# Round-by-round notes on an antibody Fv against a DUF3343 domain-containing protein

The target was a DUF3343 domain-containing protein from Spirochaetota, possibly one domain of a longer chain.

Target sequence: MNQFIATFHSQYGAVQFLKHARDYHIDCRLAPVPRILSSSCGTCAYYTYKDWNPGFVMKDLESIYKASDTSYELVFSNEDTL

Starting antibody Fv, with VH as HC and VL as LC, each numbered sequentially: VH: EVQLVESGGGLVQPKGSLKLSCAASGFTFSDYTMNWVRQAPGKGLEWVARIRDKILDYVTYYADSVKDRFTISRDDSQSMLYLQMNNLKTEDTAMYYCVRGGFDYWGQGTSVTVSS VL: DIQMTQSPASLSASVGETVTITCRASGNIYHVLAWFQQKQGKSPQLLVYNADDLADGVPSRFSGSGSGTQYSLKINSLQPEDFGSYYCQHGSVSSTTFGGGTKLEIK

Predicted complex (target, then binder):
Amino acid sequence: MNQFIATFHSQYGAVQFLKHARDYHIDCRLAPVPRILSSSCGTCAYYTYKDWNPGFVMKDLESIYKASDTSYELVFSNEDTL
Amino acid sequence: EVQLVESGGGLVQPKGSLKLSCAASGFTFSDYTMNWVRQAPGKGLEWVARIRDKILDYVTYYADSVKDRFTISRDDSQSMLYLQMNNLKTEDTAMYYCVRGGFDYWGQGTSVTVSS
Amino acid sequence: DIQMTQSPASLSASVGETVTITCRASGNIYHVLAWFQQKQGKSPQLLVYNADDLADGVPSRFSGSGSGTQYSLKINSLQPEDFGSYYCQHGSVSSTTFGGGTKLEIK
């Protein structure tokens, strides 16, 4: 199981992601964006999953990071796919 | 205890209509995505439709096989899920299950037979 | 859309045997896969979600595994109550797909 952080363009996007994650039995919580990460919205979603999944991509999703104790690895950015 | 109870199945002629209902209890219905899944006699499971909760604007999705003929809807105040089935075909004959998002709770099903 | 191919379509086994049912996806599904058991005349029941997490009340003789496009359900030490049909399932935001099913019959 890996820890991920999803960032969003809006608070509405964060709420949509939380509901989606719960429909798939994925532990997910909303929290303030860590200071080291840049985000359009101050709220992010922390979730635990086995792997990064393109099926988590949705309209207001900004970026997904894989978190470790000391670092954040960017694994997806919606801006790169516009 | 989570319960999902379907009703409204029966015998209907081709090109006819039928409305299925599902009464939900034992959980906060308005917080959940809801689905219909069907199973033709002796066949496997086929997802039919889903409807999101209010926060997701009640967005609906349909399997290609039923698109434009079936309409999923819900009444959160009554904890009811519905499936309006129009222009029915013999291949729509199946047991229809009401299923909570996460697919962890299924109703007992209601049988629909489309036959001349 | 992701297509799910389940094998075998049917399987005969004796009580006490170990069996494996497989499910192949047409593309990477990133562990978003569930397994369901359906006994004759009953509604399906969730066994496994997220590829390898057991649902509440499911005996530990059931286990899920896999990654990428290949996933399996293993049943150790078959019991009489384990005979029935098994389905894998993958879902996205807009759709859900079941495998074709596996009938597990007593030998």

All structures and binding effects in these notes were computed, and none was measured.

## Round 1: LC D53->Q

As long as LC D53->Q was included, the binder was predicted to outbind the starting design. D53 sits in CDR-L2, where its negative charge formed a salt bridge with target K50. Q53 is neutral and made no lasting contact with the target. LC D52, close by, also paired with K50, so the second acid was probably dispensable. The substitution was kept, and Q53 became part of the template.

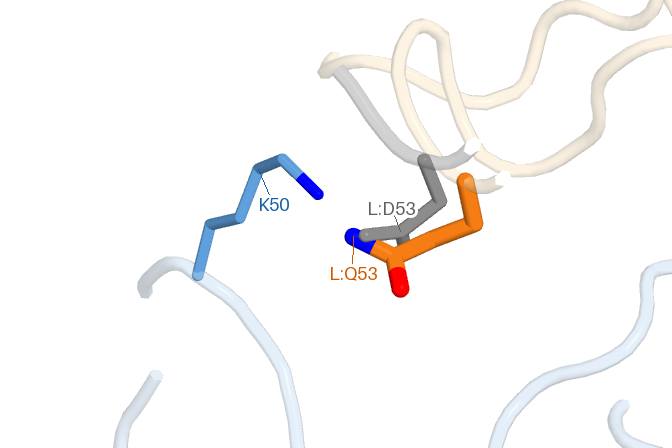
Close-up of LC D53->Q with target K50; the old side chain is gray, the new one orange and the target's residues blue. Each close-up shows one of several predicted models, with close polar atoms joined by dashes; the text counts only contacts that most of the models share.

## Round 2: HC L56->N

Adding HC L56->N to the binder was predicted to make binding much tighter. In CDR-H2 of the template, the greasy L56 lay against target Y12, V15, Q16 and K19. N56 kept only the packing on Q16, but the surroundings changed. HC D31 now formed a salt bridge with K19, HC Y32 packed on R22, and HC D53 exchanged its salt bridge with K19 for simple packing. HC D31 also gave up a backbone H-bond to K19, and the side chain of LC N50 let go of the H25 backbone. A likely reason for the predicted gain is that a small polar residue suits the polar, charged surface around Q16 and K19 better than leucine does. How much came from N56 itself and how much from the rearrangement cannot be separated. N56 joined the template.

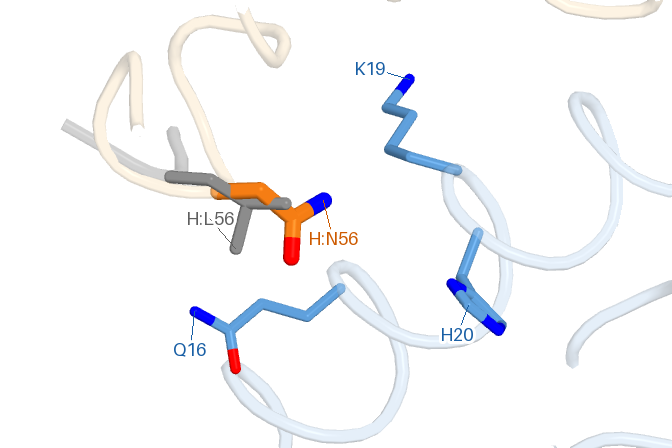
Close-up of HC L56->N with target Q16, K19 and H20, the old binder laid onto the new pose.

## Round 3: HC G101->N

The model suggested that HC G101->N left affinity for the target far lower than before. G101 lies in CDR-H3 and came only marginally near target D23. With N101 in place, the modelled complex did not settle into an arrangement that could be trusted, so no new contacts can be read from it. Glycine has no side chain, and the likeliest problem is that this part of the loop had no room for one. The template kept G101.

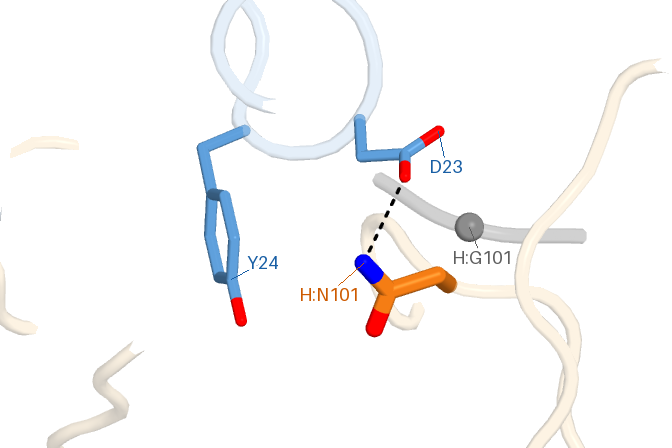
Close-up of HC G101->N with target D23 and Y24.

## Round 4: LC D52->W

In simulations of the complex with the target, the LC D52->W variant bound far less favorably than the template. D52, in CDR-L2, held a salt bridge with target K50. W52 instead packed on K50 and on M1. Over on the heavy chain, D53 lost its packing on K19 and N56 lost its packing on Q16. With position 53 already neutral, this substitution removed the remaining acid facing K50, and the lost charge pairing probably explains at least part of the predicted drop. The template kept D52.

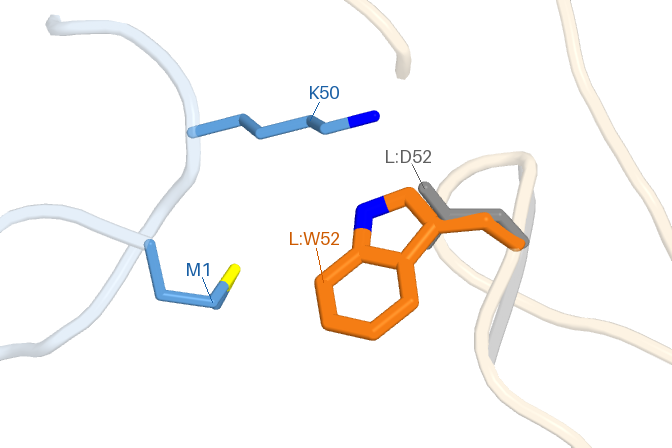
Close-up of LC D52->W with target M1 and K50.

## Round 5: HC G102->N

As long as HC G102->N was included, the binder was expected to track the template closely. G102, next to G101 in CDR-H3, made a backbone H-bond to target H25. N102 kept that bond and added packing on D23 and H25. The side chain of LC N50 regained its H-bond to the H25 backbone, while HC D104 stopped packing on H25. The surviving backbone bond may be why the computed binding held steady, with the added side-chain contacts bringing no visible benefit. The template stayed as it was, with G102.

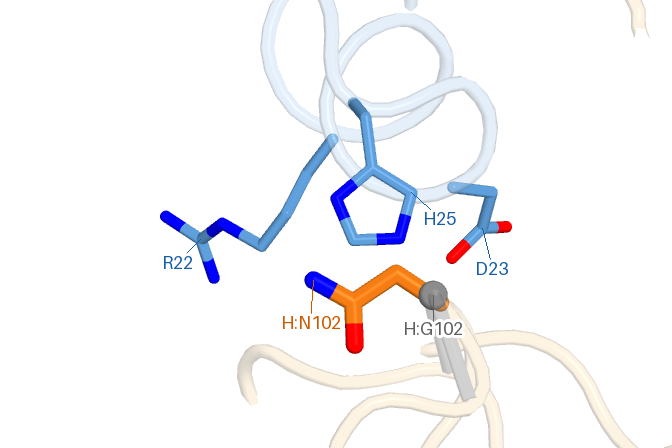
Close-up of HC G102->N with target R22, D23 and H25.

## Round 6: HC I55->W

Adding HC I55->W to the binder was predicted to make binding no different. I55 is a CDR-H2 residue whose backbone H-bonded to target Y12 and Q16, while its side chain packed on Y12, V15, Q16 and K19. W55 kept both backbone bonds and the packing on Y12, V15 and K19, giving up only the packing on Q16. Both side chains are large and hydrophobic, which probably let one stand in for the other against Y12 and V15. I55 stayed in the template.

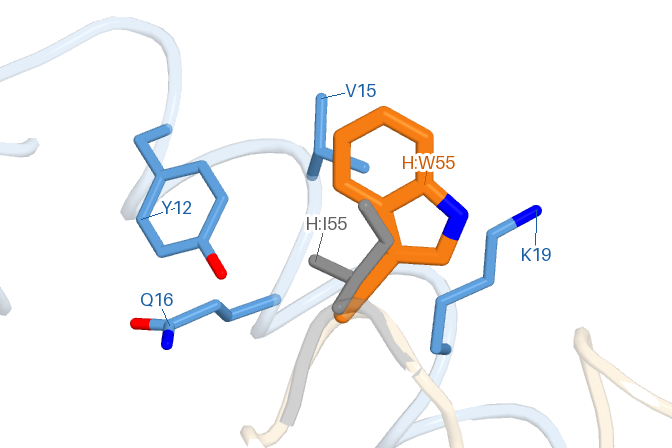
Close-up of HC I55->W with target Y12, V15, Q16 and K19.

## Round 7: LC Y30->N

The model suggested that LC Y30->N left affinity for the target far lower than before. Y30, in CDR-L1, packed on target N53 and P54 and made a backbone H-bond to target Y49. N30 retained the backbone bond and the packing on N53 but lost P54. The side chain of LC N50 did pick up an H-bond to the H25 backbone, yet the predicted loss remained large. Asparagine is smaller and lacks an aromatic ring, so it probably could not replace tyrosine's broad surface against the proline. The template kept Y30.

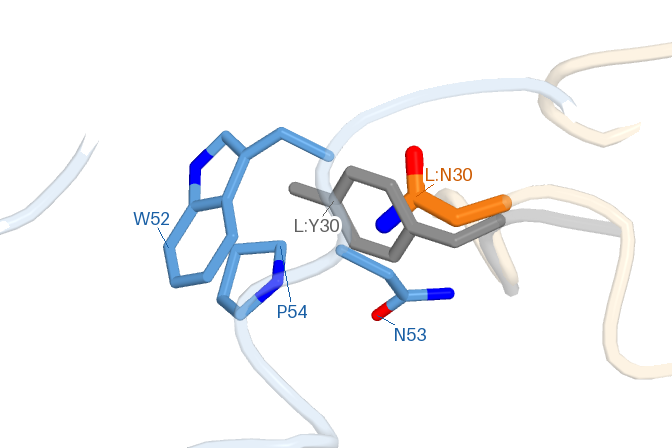
Close-up of LC Y30->N with target W52, N53 and P54.

## Round 8: LC Q53->I

In simulations of the complex with the target, the LC Q53->I variant bound as favorably as the template. This round returned to the CDR-L2 position changed in Round 1. Q53 had made no lasting contact with the target, and neither did I53. Exchanging a polar side chain for a hydrophobic one probably mattered little because neither engaged the target. The template kept Q53.

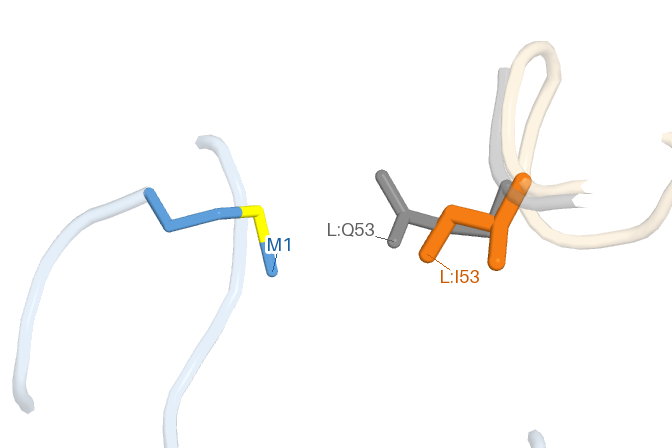
Close-up of LC Q53->I with target M1.

## Round 9: LC Y49->N

As long as LC Y49->N was included, the binder was predicted to underperform the template by a wide margin. This Y49 is the binder's own framework residue, not the target's Y49, and it packed on target H25. N49 still packed on H25, so the list of contacts does not account for the size of the predicted loss. One plausible reason is that asparagine offers H25 a smaller surface with no aromatic ring. The template kept LC Y49.

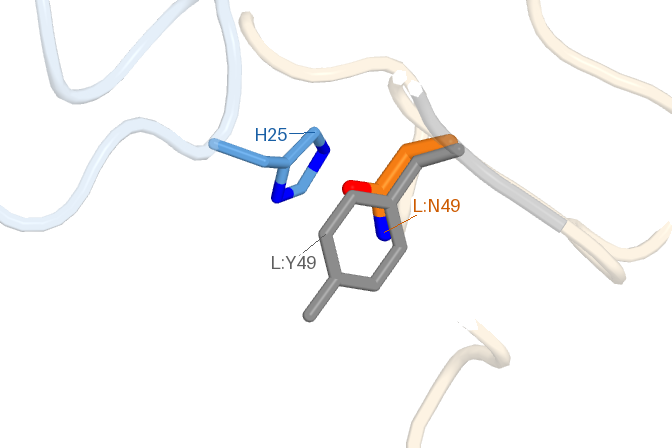
Close-up of LC Y49->N with target H25.

## Round 10: LC G91->Y

Adding LC G91->Y to the binder was predicted to make binding tighter. G91, in CDR-L3, had only slight contact with target Y24. Y91 packed on both D23 and Y24 and formed an H-bond to D23. Elsewhere, HC D31 gained a backbone H-bond to R22 and the side chain of LC N50 bonded to the H25 backbone, while HC D104 no longer packed on H25. The new side chain probably helped by covering target surface that glycine had left open. Y91 was carried forward in the template.

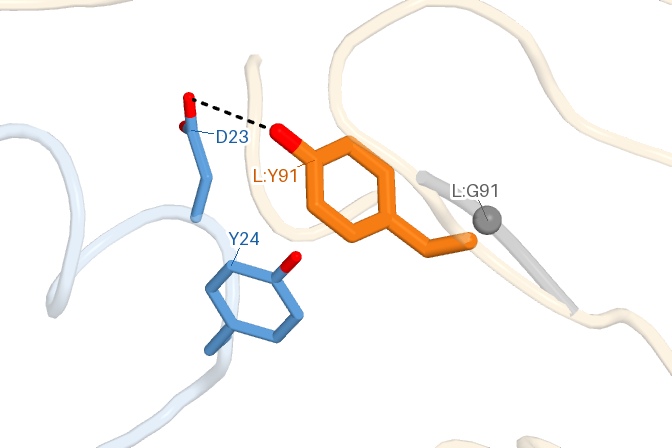
Close-up of LC G91->Y with target D23 and Y24.

## Round 11: HC G102->F

The model suggested that HC G102->F left affinity for the target far lower than before. In the template, G102 still made its backbone H-bond to target H25. F102 packed on D23 and H25 but lost that bond, and LC Y91 lost its H-bond to D23. N102 had kept the backbone bond in Round 5 with little predicted change, so the bulk of phenylalanine was probably too much for this spot. G102 remained in the template.

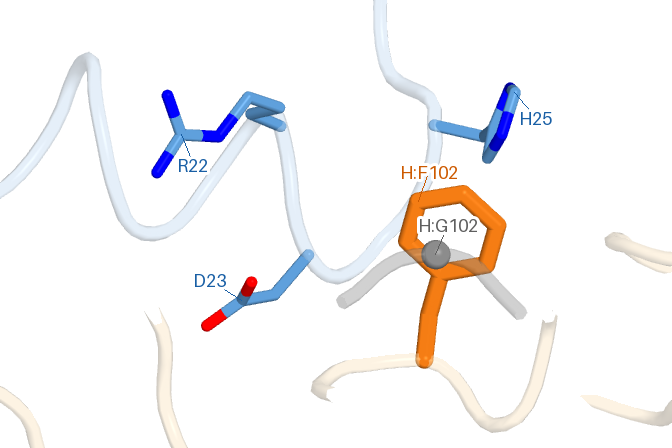
Close-up of HC G102->F with target R22, D23 and H25.

## Round 12: HC G102->S

In simulations of the complex with the target, the HC G102->S variant bound about as favorably as the template. S102 preserved the backbone H-bond to target H25 and also packed on that histidine. HC I55 lost its packing on K19, and LC Y91 lost its H-bond to D23. Serine is small, which probably let it fit where phenylalanine had not. The template again kept G102.

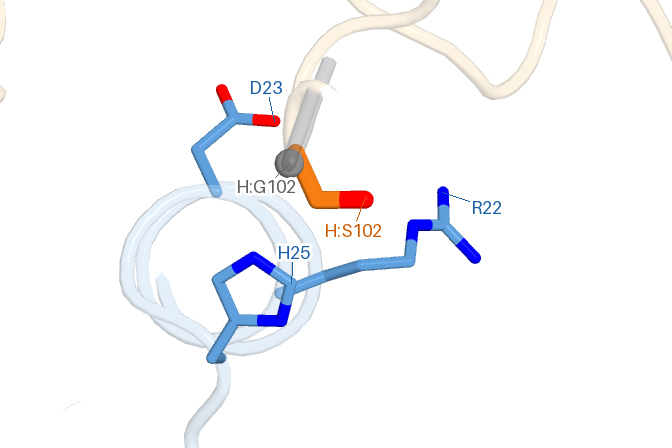
Close-up of HC G102->S with target R22, D23 and H25.

## Round 13: LC Y91->L

As long as LC Y91->L was included, the binder was expected to track the template closely. Y91 had packed on target D23 and Y24 and H-bonded to D23. L91 kept the packing but, being nonpolar, could not keep the side-chain H-bond. HC D104 resumed packing on H25, and LC V93 gained a backbone H-bond to Y24. The packing shared by the two side chains probably matters more here than the H-bond, although the new contacts elsewhere may have compensated. Y91 stayed in the template.

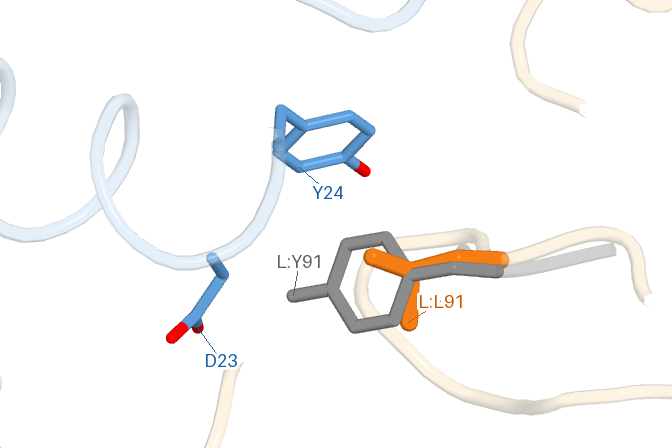
Close-up of LC Y91->L with target D23 and Y24.

## Round 14: HC G101->D

Adding HC G101->D to the binder was predicted to make binding much weaker. G101 had only marginal contact with target D23, and the D101 variant gave no dependable placement on the target. Like N101 in Round 3, D101 puts a side chain where glycine has none, so crowding is the simplest shared explanation. Aspartate's negative charge near D23 may have added to the problem. The template kept G101.

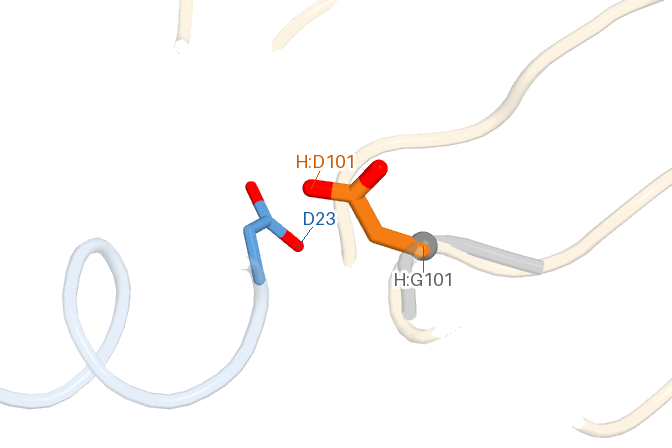
Close-up of HC G101->D with target D23, the variant laid onto the earlier design's pose.

## Round 15: LC V32->P

The model suggested that LC V32->P left affinity for the target lower than before. V32, in CDR-L1, packed on target Y24, and P32 did the same. LC Y30 even gained a backbone H-bond to N53. The contacts therefore do not explain the predicted loss. Proline restricts the backbone, which may have suited this loop poorly, but nothing in the contacts confirms it. V32 stayed.

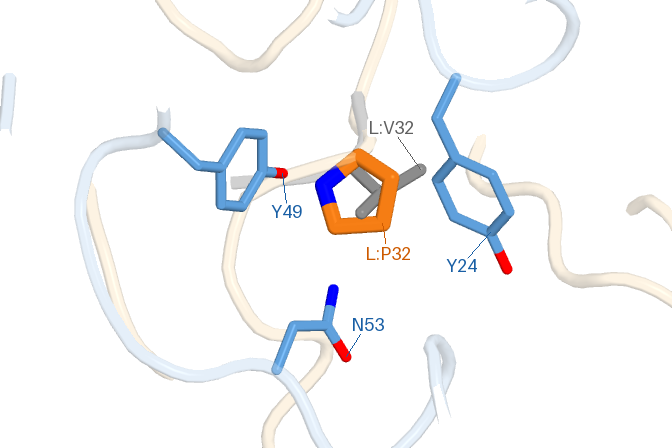
Close-up of LC V32->P with target Y24, Y49 and N53.

## The resulting design

The best design overall was the Round 10 template, which carries LC D53->Q, HC L56->N and LC G91->Y. It was predicted to bind far better than the starting design.

Final sequence: VH: EVQLVESGGGLVQPKGSLKLSCAASGFTFSDYTMNWVRQAPGKGLEWVARIRDKINDYVTYYADSVKDRFTISRDDSQSMLYLQMNNLKTEDTAMYYCVRGGFDYWGQGTSVTVSS VL: DIQMTQSPASLSASVGETVTITCRASGNIYHVLAWFQQKQGKSPQLLVYNADQLADGVPSRFSGSGSGTQYSLKINSLQPEDFGSYYCQHYSVSSTTFGGGTKLEIK

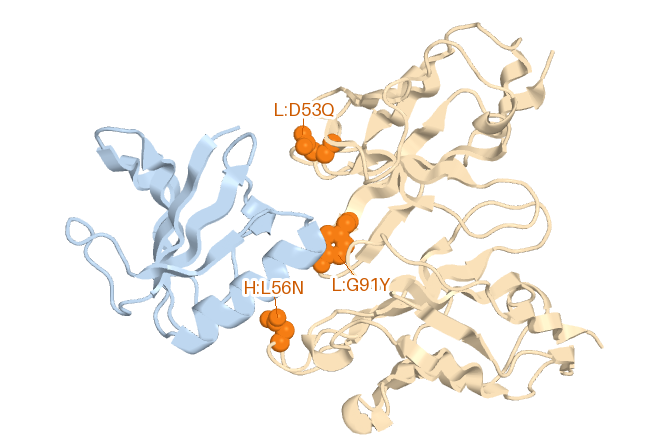
The whole final complex, with the target pale blue, the binder pale orange and the side chains that differ from the start shown as orange spheres.

## What this target wants from a binder

The predictions favored matching charge along the target's K19, R22 and D23 stretch. In the final model, HC D31 paired with K19 and HC R52 with D23, while HC T33 H-bonded to D23. None of these three was varied, so their importance is inferred from contacts alone. At HC 56, polar asparagine was favored over leucine, though the neighboring contacts shifted at the same time. HC 55 called for a large hydrophobic side chain against Y12 and V15, and isoleucine and tryptophan served about equally.

Near K50, one acid at LC 52 appeared to be enough. LC 53 tolerated glutamine or isoleucine, and neither touched the target steadily. LC 30 favored tyrosine against N53 and P54, and LC 49 favored tyrosine beside H25, although the contacts only partly explain the latter. At LC 91, a sizeable side chain that packs on D23 and Y24 was favored over glycine, whether tyrosine or leucine.

In CDR-H3, the predictions favored leaving G101 alone, since both asparagine and aspartate fared far worse there. G102 accepted asparagine or serine without visible gain, but not phenylalanine, which lost the backbone H-bond to H25. Proline at LC 32 is also best avoided, for reasons the contacts leave open.